Mutating a nanobody against a UPF0223 family protein

A phenylalanine at the very end of the chain was the most distinctive residue of this site, an aromatic ring lying between a helix and the C-terminal loop. The target was a UPF0223 family protein from Lactobacillaceae, possibly a single domain of it. All structures and binding outcomes here were computed, not measured.

Target: MKKENNNYEYPIDYDWSTEEITNIIKFYNVIEEAYEGGVDKNKLLSAYNDFRKIVPMKMDQNNLSKRFETESGYSIYKVIKAAQGATIEYIKF

Starting nanobody: QVKLEESGGGSVQTGGSLRLTCAASGRTSSIKAMGWFRQAPGKEREFVSGILRRSGSTGYADSVKGRFTISRDNAKNTVDLQMNSLKPEDTAIYYCAASDISVVTVNDEFYNYWGQGTQVTVSS

Here is the predicted structure of the unmutated complex.
Amino acid sequence: MKKENNNYEYPIDYDWSTEEITNIIKFYNVIEEAYEGGVDKNKLLSAYNDFRKIVPMKMDQNNLSKRFETESGYSIYKVIKAAQGATIEYIKF
Amino acid sequence: QVKLEESGGGSVQTGGSLRLTCAASGRTSSIKAMGWFRQAPGKEREFVSGILRRSGSTGYADSVKGRFTISRDNAKNTVDLQMNSLKPEDTAIYYCAASDISVVTVNDEFYNYWGQGTQVTVSS
Repeated sequence: MKKENNNYEYPIDYDWSTEEITNIIKFYNVIEEAYEGGVDKNKLLSAYNDFRKIVPMKMDQNNLSKRFETESGYSIYKVIKAAQGATIEYIKF
Repeated sequence: QVKLEESGGGSVQTGGSLRLTCAASGRTSSIKAMGWFRQAPGKEREFVSGILRRSGSTGYADSVKGRFTISRDNAKNTVDLQMNSLKPEDTAIYYCAASDISVVTVNDEFYNYWGQGTQVTVSS
């Protein structure tokens, strides 16, 4: 599935339900917000929690993050790690 | 290349005050956040305080809230840490740190530039 404003594809497992795919894309969107215009850390961490419920295994999370970074140039790991330690609600990479 | 130099360290008695200054030089236009970490003997380096250069928004470790105040002077490329009501547990080497992203976080991996450190010793 392609991002509307940049021509790259989101890593999607098409065995997921429509609701699961929607939530995965919401997660990718908040990662993009962190790089592109800034994002509230609580919004970001909430989307991360929903992502983890859909993709509970760490190896699968890492695989999707690697594929997303290959396509977008954005590191999910760095964004989440910074947000978890952030002392201010605003995050901009 | 950014160079950070700390000054203002020293020895004081419990309840005393010190003011640390960090001066940045070199390619300072890339710096988006600055702050302070500290390391006591035998302990891991820990976040103390940080400030976003553009907005001036500040963050503090819980252990220093209400006692320490961070401020910046963007024209001089400096940040200061005013340390009041000092306690023996504040004894540490204090390091200035700077980041090229707009985040103030306890995770030191997000800070690209580091000073050499300045010793602060608080005696009973």

Numbering runs sequentially along each chain, without an antibody scheme. The nanobody worked mainly through CDR3, which met the target's helix around Lys81 and its loop out to Phe93. Each trial was built on, and compared with, the best design so far, called the current lead.

Trial 1 was Phe110→Tyr in CDR3, where the original ring packed against the target's Lys78, Lys81, Ala82 and Phe93. It was predicted to destabilize the complex severely and was dropped. No reliable binding pose emerged, so contacts could not explain the cost of the added hydroxyl.

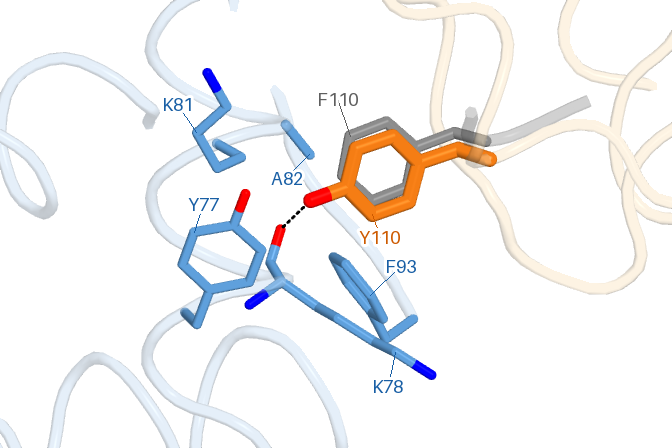
Phe110→Tyr near target Lys78, Lys81, Ala82 and Phe93, with the old side chain gray, the new one orange and target residues blue. Only one of the repeated predictions is pictured each time, with dashes for its possible hydrogen bonds; some don't hold up in repeat predictions, and the text doesn't count them.

Trial 2 combined Phe110→Tyr with Ser102→Thr, also in CDR3, where serine made a backbone-to-backbone hydrogen bond with target Lys92. The pair was predicted to stabilize the complex and became the current lead. Thr102 kept that bond and added packing against target Tyr90 and Lys92. Tyr110 kept the phenylalanine's contacts and hydrogen-bonded to the backbone of Lys78 and Ala82. Since only Thr102 separated this from trial 1, its extra packing may have anchored the loop enough to accommodate the tyrosine.

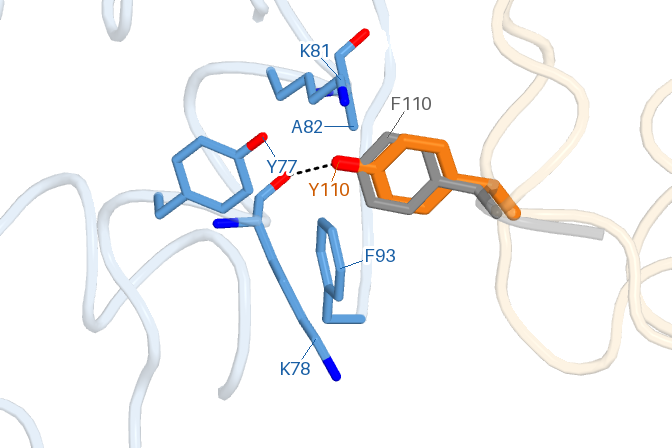
Phe110→Tyr beside target Lys78, Lys81, Ala82 and Phe93.

Trial 3 paired Val103→Thr with Thr105→Lys in CDR3. Val103 had rested on target Phe93, while Thr105 hydrogen-bonded to the backbone of target Ala82 and Gly85. A large destabilization was predicted, and neither mutation was kept. The model found no dependable pose. A polar group beside Phe93 or a long charged chain against the helix end could have been responsible.

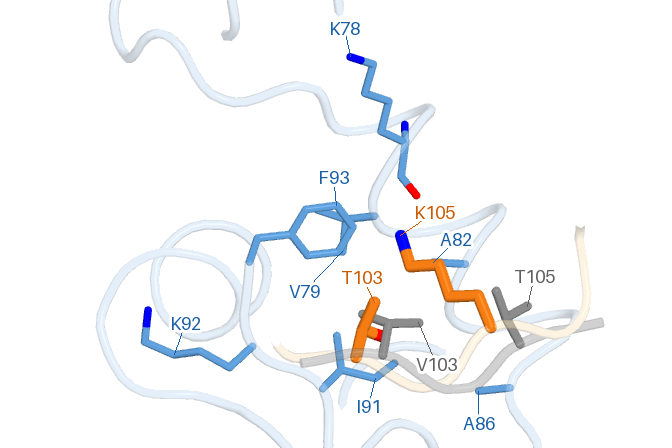
Val103→Thr and Thr105→Lys overlaid on the lead's pose, near target Ala82, Ala86 and Phe93.

Trial 4 put Thr105→Lys together with Leu52→Arg in CDR2, replacing a leucine that lay against target Ile88. This pair was predicted to destabilize the complex sharply and was discarded. The pose was again uncertain. Extra positive charge plausibly suited this lysine-rich site poorly, though neither mutation was tested alone.

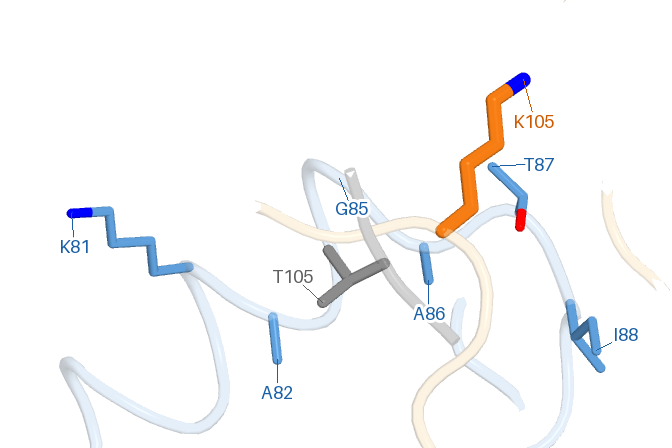
Thr105→Lys overlaid on the lead's pose, near target Ala82, Gly85 and Ala86.

Trial 5 tried Thr105→Val, exchanging the hydroxyl of that backbone-binding threonine for a methyl group. The prediction was a much less stable complex, so threonine stayed. Valine packed against target Ala82, Gly85 and Ala86 without the hydrogen bonds. Helix ends expose carbonyls that need partners, which may have made the loss costly in this design.

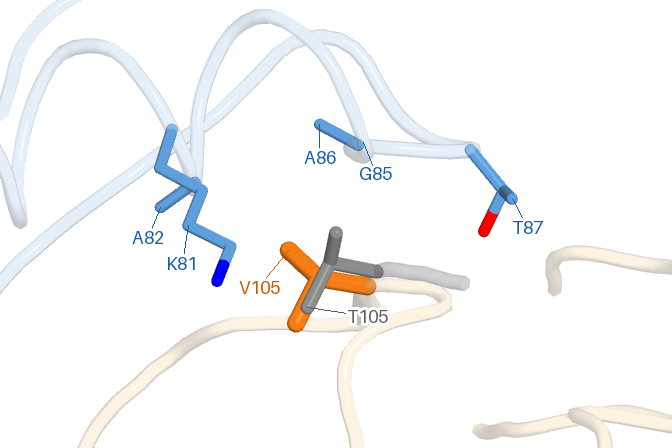
Thr105→Val beside target Ala82, Gly85 and Ala86.

Trial 6 introduced Thr102→Tyr, where threonine touched target Tyr90 and Lys92 and held the backbone bond to Lys92. It was predicted to stabilize the complex and gave a new current lead. Tyrosine preserved those interactions, and the nanobody's Leu52 now reached Tyr90 too. A broad ring probably covered the target's aromatic ring and the lysine's hydrocarbon stem better.

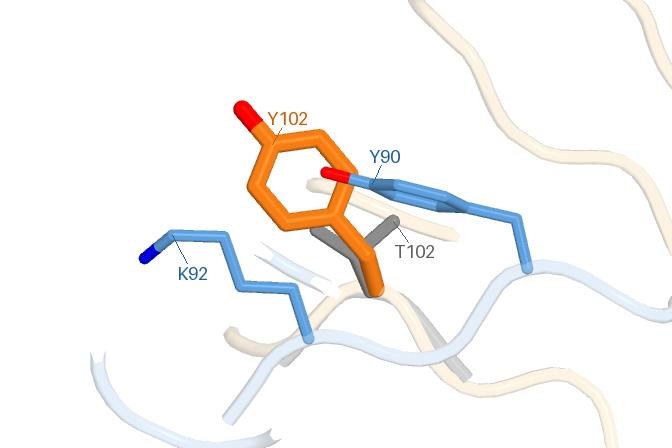
Thr102→Tyr beside target Tyr90 and Lys92.

Trial 7 returned to Thr105→Val. By now the threonine hydrogen-bonded to the backbone of target Ala82, Gly85 and Ala86 and packed on Ala82 and Gly85. Predicted stability was essentially unchanged, and the current lead stood. Valine packed as in trial 5, while the nanobody's Ser57 lost touch with Ile88 and its Val103 with Phe93. Perhaps Tyr102 made the hydroxyl dispensable, but the contacts did not explain the difference.

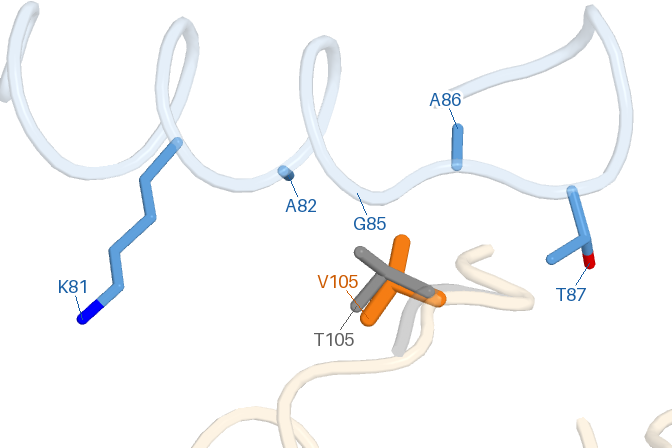
Thr105→Val among target Lys81, Ala82, Gly85 and Ala86.

Trial 8 tested Tyr102→His, changing the ring that lay on target Tyr90 and Lys92. The complex was predicted to be strongly destabilized, and tyrosine was retained. Histidine held on to Lys92 but missed Tyr90. Also gone were the nanobody's contacts from Leu52 to Tyr90 and Val103 to Phe93, and the Thr105 bond to Ala86. The smaller, more polar ring apparently could not support the surrounding packing.

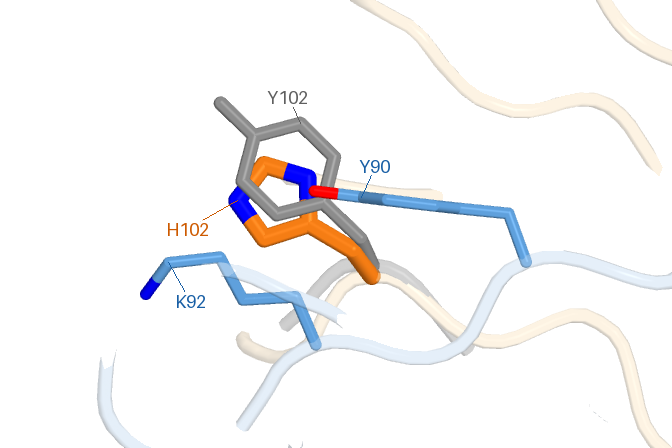
Tyr102→His beside target Tyr90 and Lys92.

Trial 9 made the reversion Tyr110→Phe, removing the hydroxyl that bonded to the backbone of target Lys78 and Ala82. This was predicted to leave stability about the same, and Tyr110 remained. Phenylalanine packed on the same residues, although the nanobody's Thr105 stopped packing on Gly85. With Tyr102 present, the ring at 110 seemed to matter more than its hydroxyl.

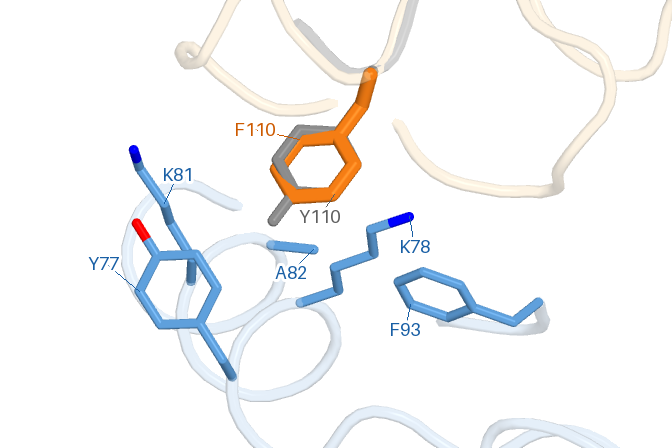
Tyr110→Phe beside target Lys78, Lys81, Ala82 and Phe93.

Trial 10, Tyr102→Gly, removed the side chain covering target Tyr90 and Lys92. It was predicted to destabilize the complex greatly and was set aside. No convincing pose formed, possibly because glycine both gave up packing and loosened the loop.

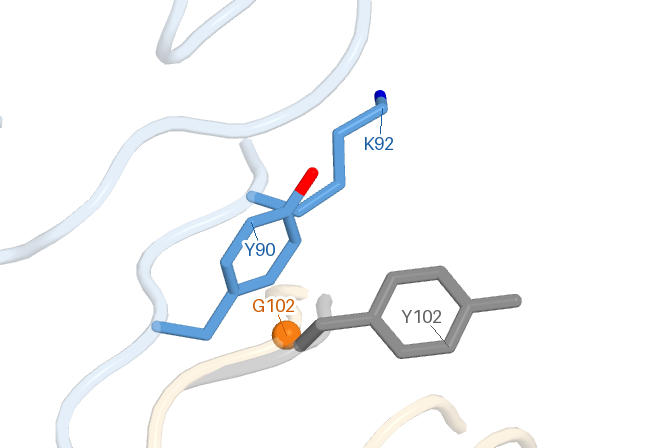
Tyr102→Gly beside target Tyr90 and Lys92.

In trial 11, Thr105→Tyr replaced the small residue bonded to the target backbone at Ala82, Gly85 and Ala86. Heavy destabilization was predicted, leaving the current lead in place. The variant had no trustworthy pose, and the ring was probably too bulky for a spot so near the target's main chain.

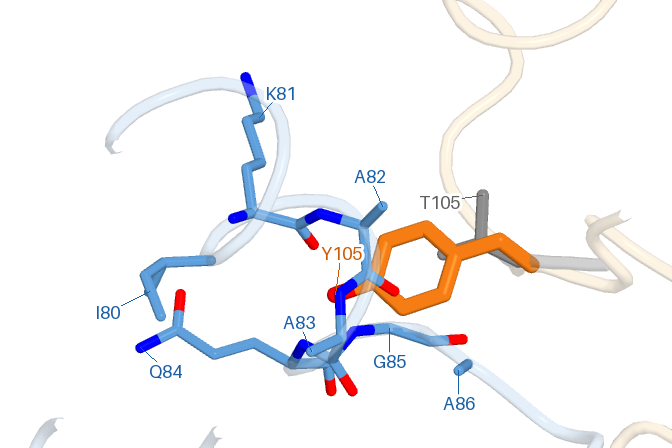
Thr105→Tyr overlaid on the lead's pose, near target Ala82, Gly85 and Ala86.

Trial 12 was Glu109→Leu in CDR3, where glutamate packed against target Lys81 and formed a salt bridge with it. The mutation was predicted to destabilize the complex markedly and was not kept. The model could not place the nanobody with confidence. Leucine cannot pair with a lysine's charge, which was the likeliest cause.

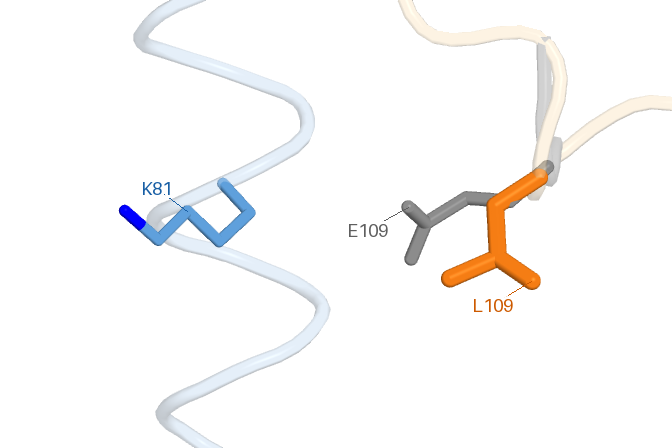
Glu109→Leu beside target Lys81.

Trial 13 swapped the aromatic partner of target Tyr90 and Lys92 through Tyr102→Leu. The complex came out far less stable in the prediction, so Tyr102 stayed. There was no reliable pose to inspect. Since the smaller threonine had been accommodated, shape may have mattered more than hydrophobic bulk.

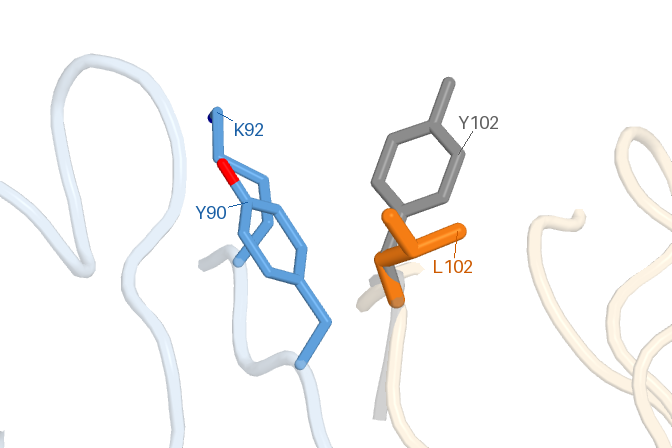
Tyr102→Leu beside target Tyr90 and Lys92.

Trial 14 moved to CDR2 with Ile51→Ala, shortening a residue that only grazed target Ile88. It was predicted to have little effect on stability and was not carried forward. Alanine made no lasting target contact, and there had presumably been little to lose.

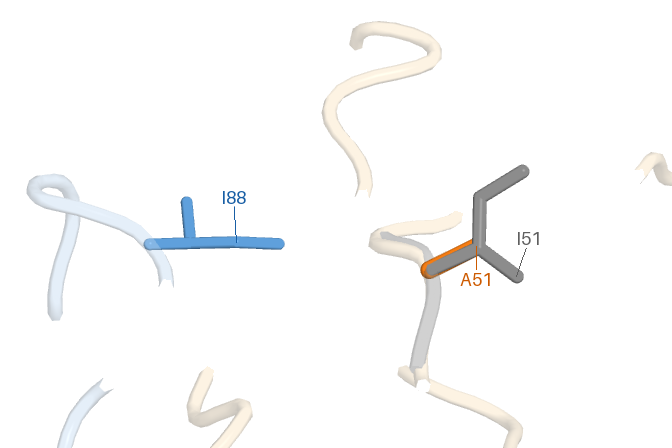
Ile51→Ala near target Ile88.

Trial 15 tried Asn107→Phe in CDR3. The asparagine had initially hydrogen-bonded to the backbone of target Lys81 but now only brushed that residue. The mutation was predicted to stabilize the complex, and this design became the current lead. Phenylalanine packed against Lys81 and Gly85. Glycine leaves a flat patch that a ring can cover, which probably repaid the loss of an underused polar group.

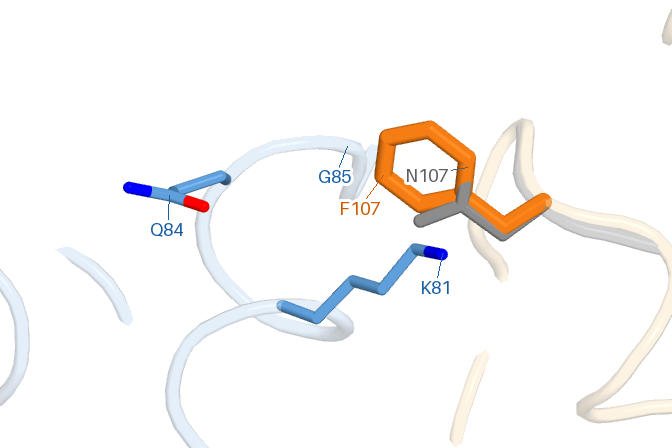
Asn107→Phe beside target Lys81, Gln84 and Gly85.

Trial 16 combined Tyr102→Gly with Tyr110→Phe, altering the ring on target Tyr90 and Lys92 and the one bonded to Lys78 and Ala82. Together they were predicted to destabilize the complex, and both were dropped. Gly102 kept only its backbone bond, and Phe110 packed without hydrogen bonds. The nanobody's Val103 gained contact with Ile91, while Thr105 lost its Gly85 packing and Ala86 bond. The earlier single mutations pointed to glycine as the main cost. Why a pose survived here, unlike in trial 10, was unclear.

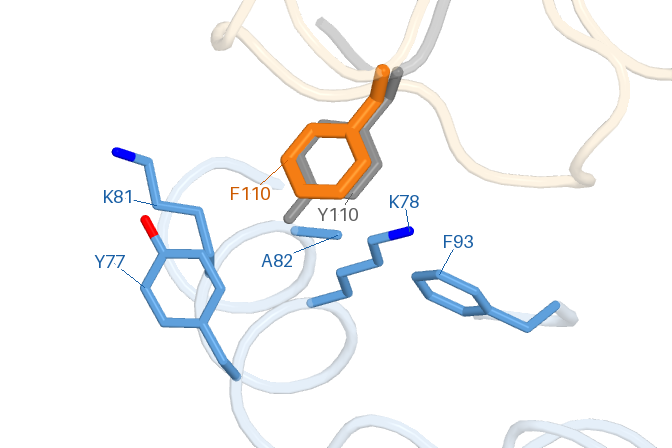
Tyr110→Phe near target Lys78, Lys81, Ala82 and Phe93.

The best design overall came from trial 15 and carried Ser102→Tyr, Asn107→Phe and Phe110→Tyr. It was predicted to form a far more stable complex than the starting nanobody, with a confidently modelled interface.

Final nanobody: QVKLEESGGGSVQTGGSLRLTCAASGRTSSIKAMGWFRQAPGKEREFVSGILRRSGSTGYADSVKGRFTISRDNAKNTVDLQMNSLKPEDTAIYYCAASDIYVVTVFDEYYNYWGQGTQVTVSS

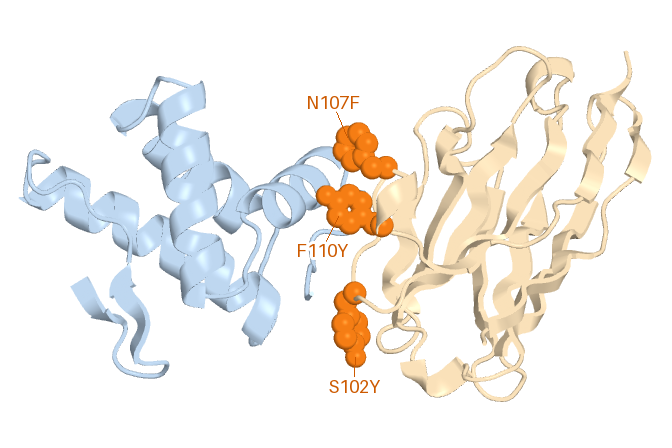
The whole final complex, with the target pale blue, the nanobody pale orange and side chains that differ from the start as orange spheres.

The predictions favored a CDR3 that bonded to the target backbone through nanobody positions 102, 104 and 106, with aromatic rings around it. They preferred tyrosine at 102 over target Tyr90 and Lys92, phenylalanine at 107 over Lys81 and Gly85, and either ring at 110 against the helix and Phe93, provided Tyr102 was present. Position 105 suited a small branched residue, most dependably threonine, and 109 suited glutamate opposite Lys81. Nonpolar nanobody residues at 47, 52, 101 and 103 completed the packing on target Thr87, Ile88, Tyr90 and Phe93. The predictions argued against histidine, leucine or glycine at 102, bulk at 105, leucine at 109 and, less certainly, added positive charge.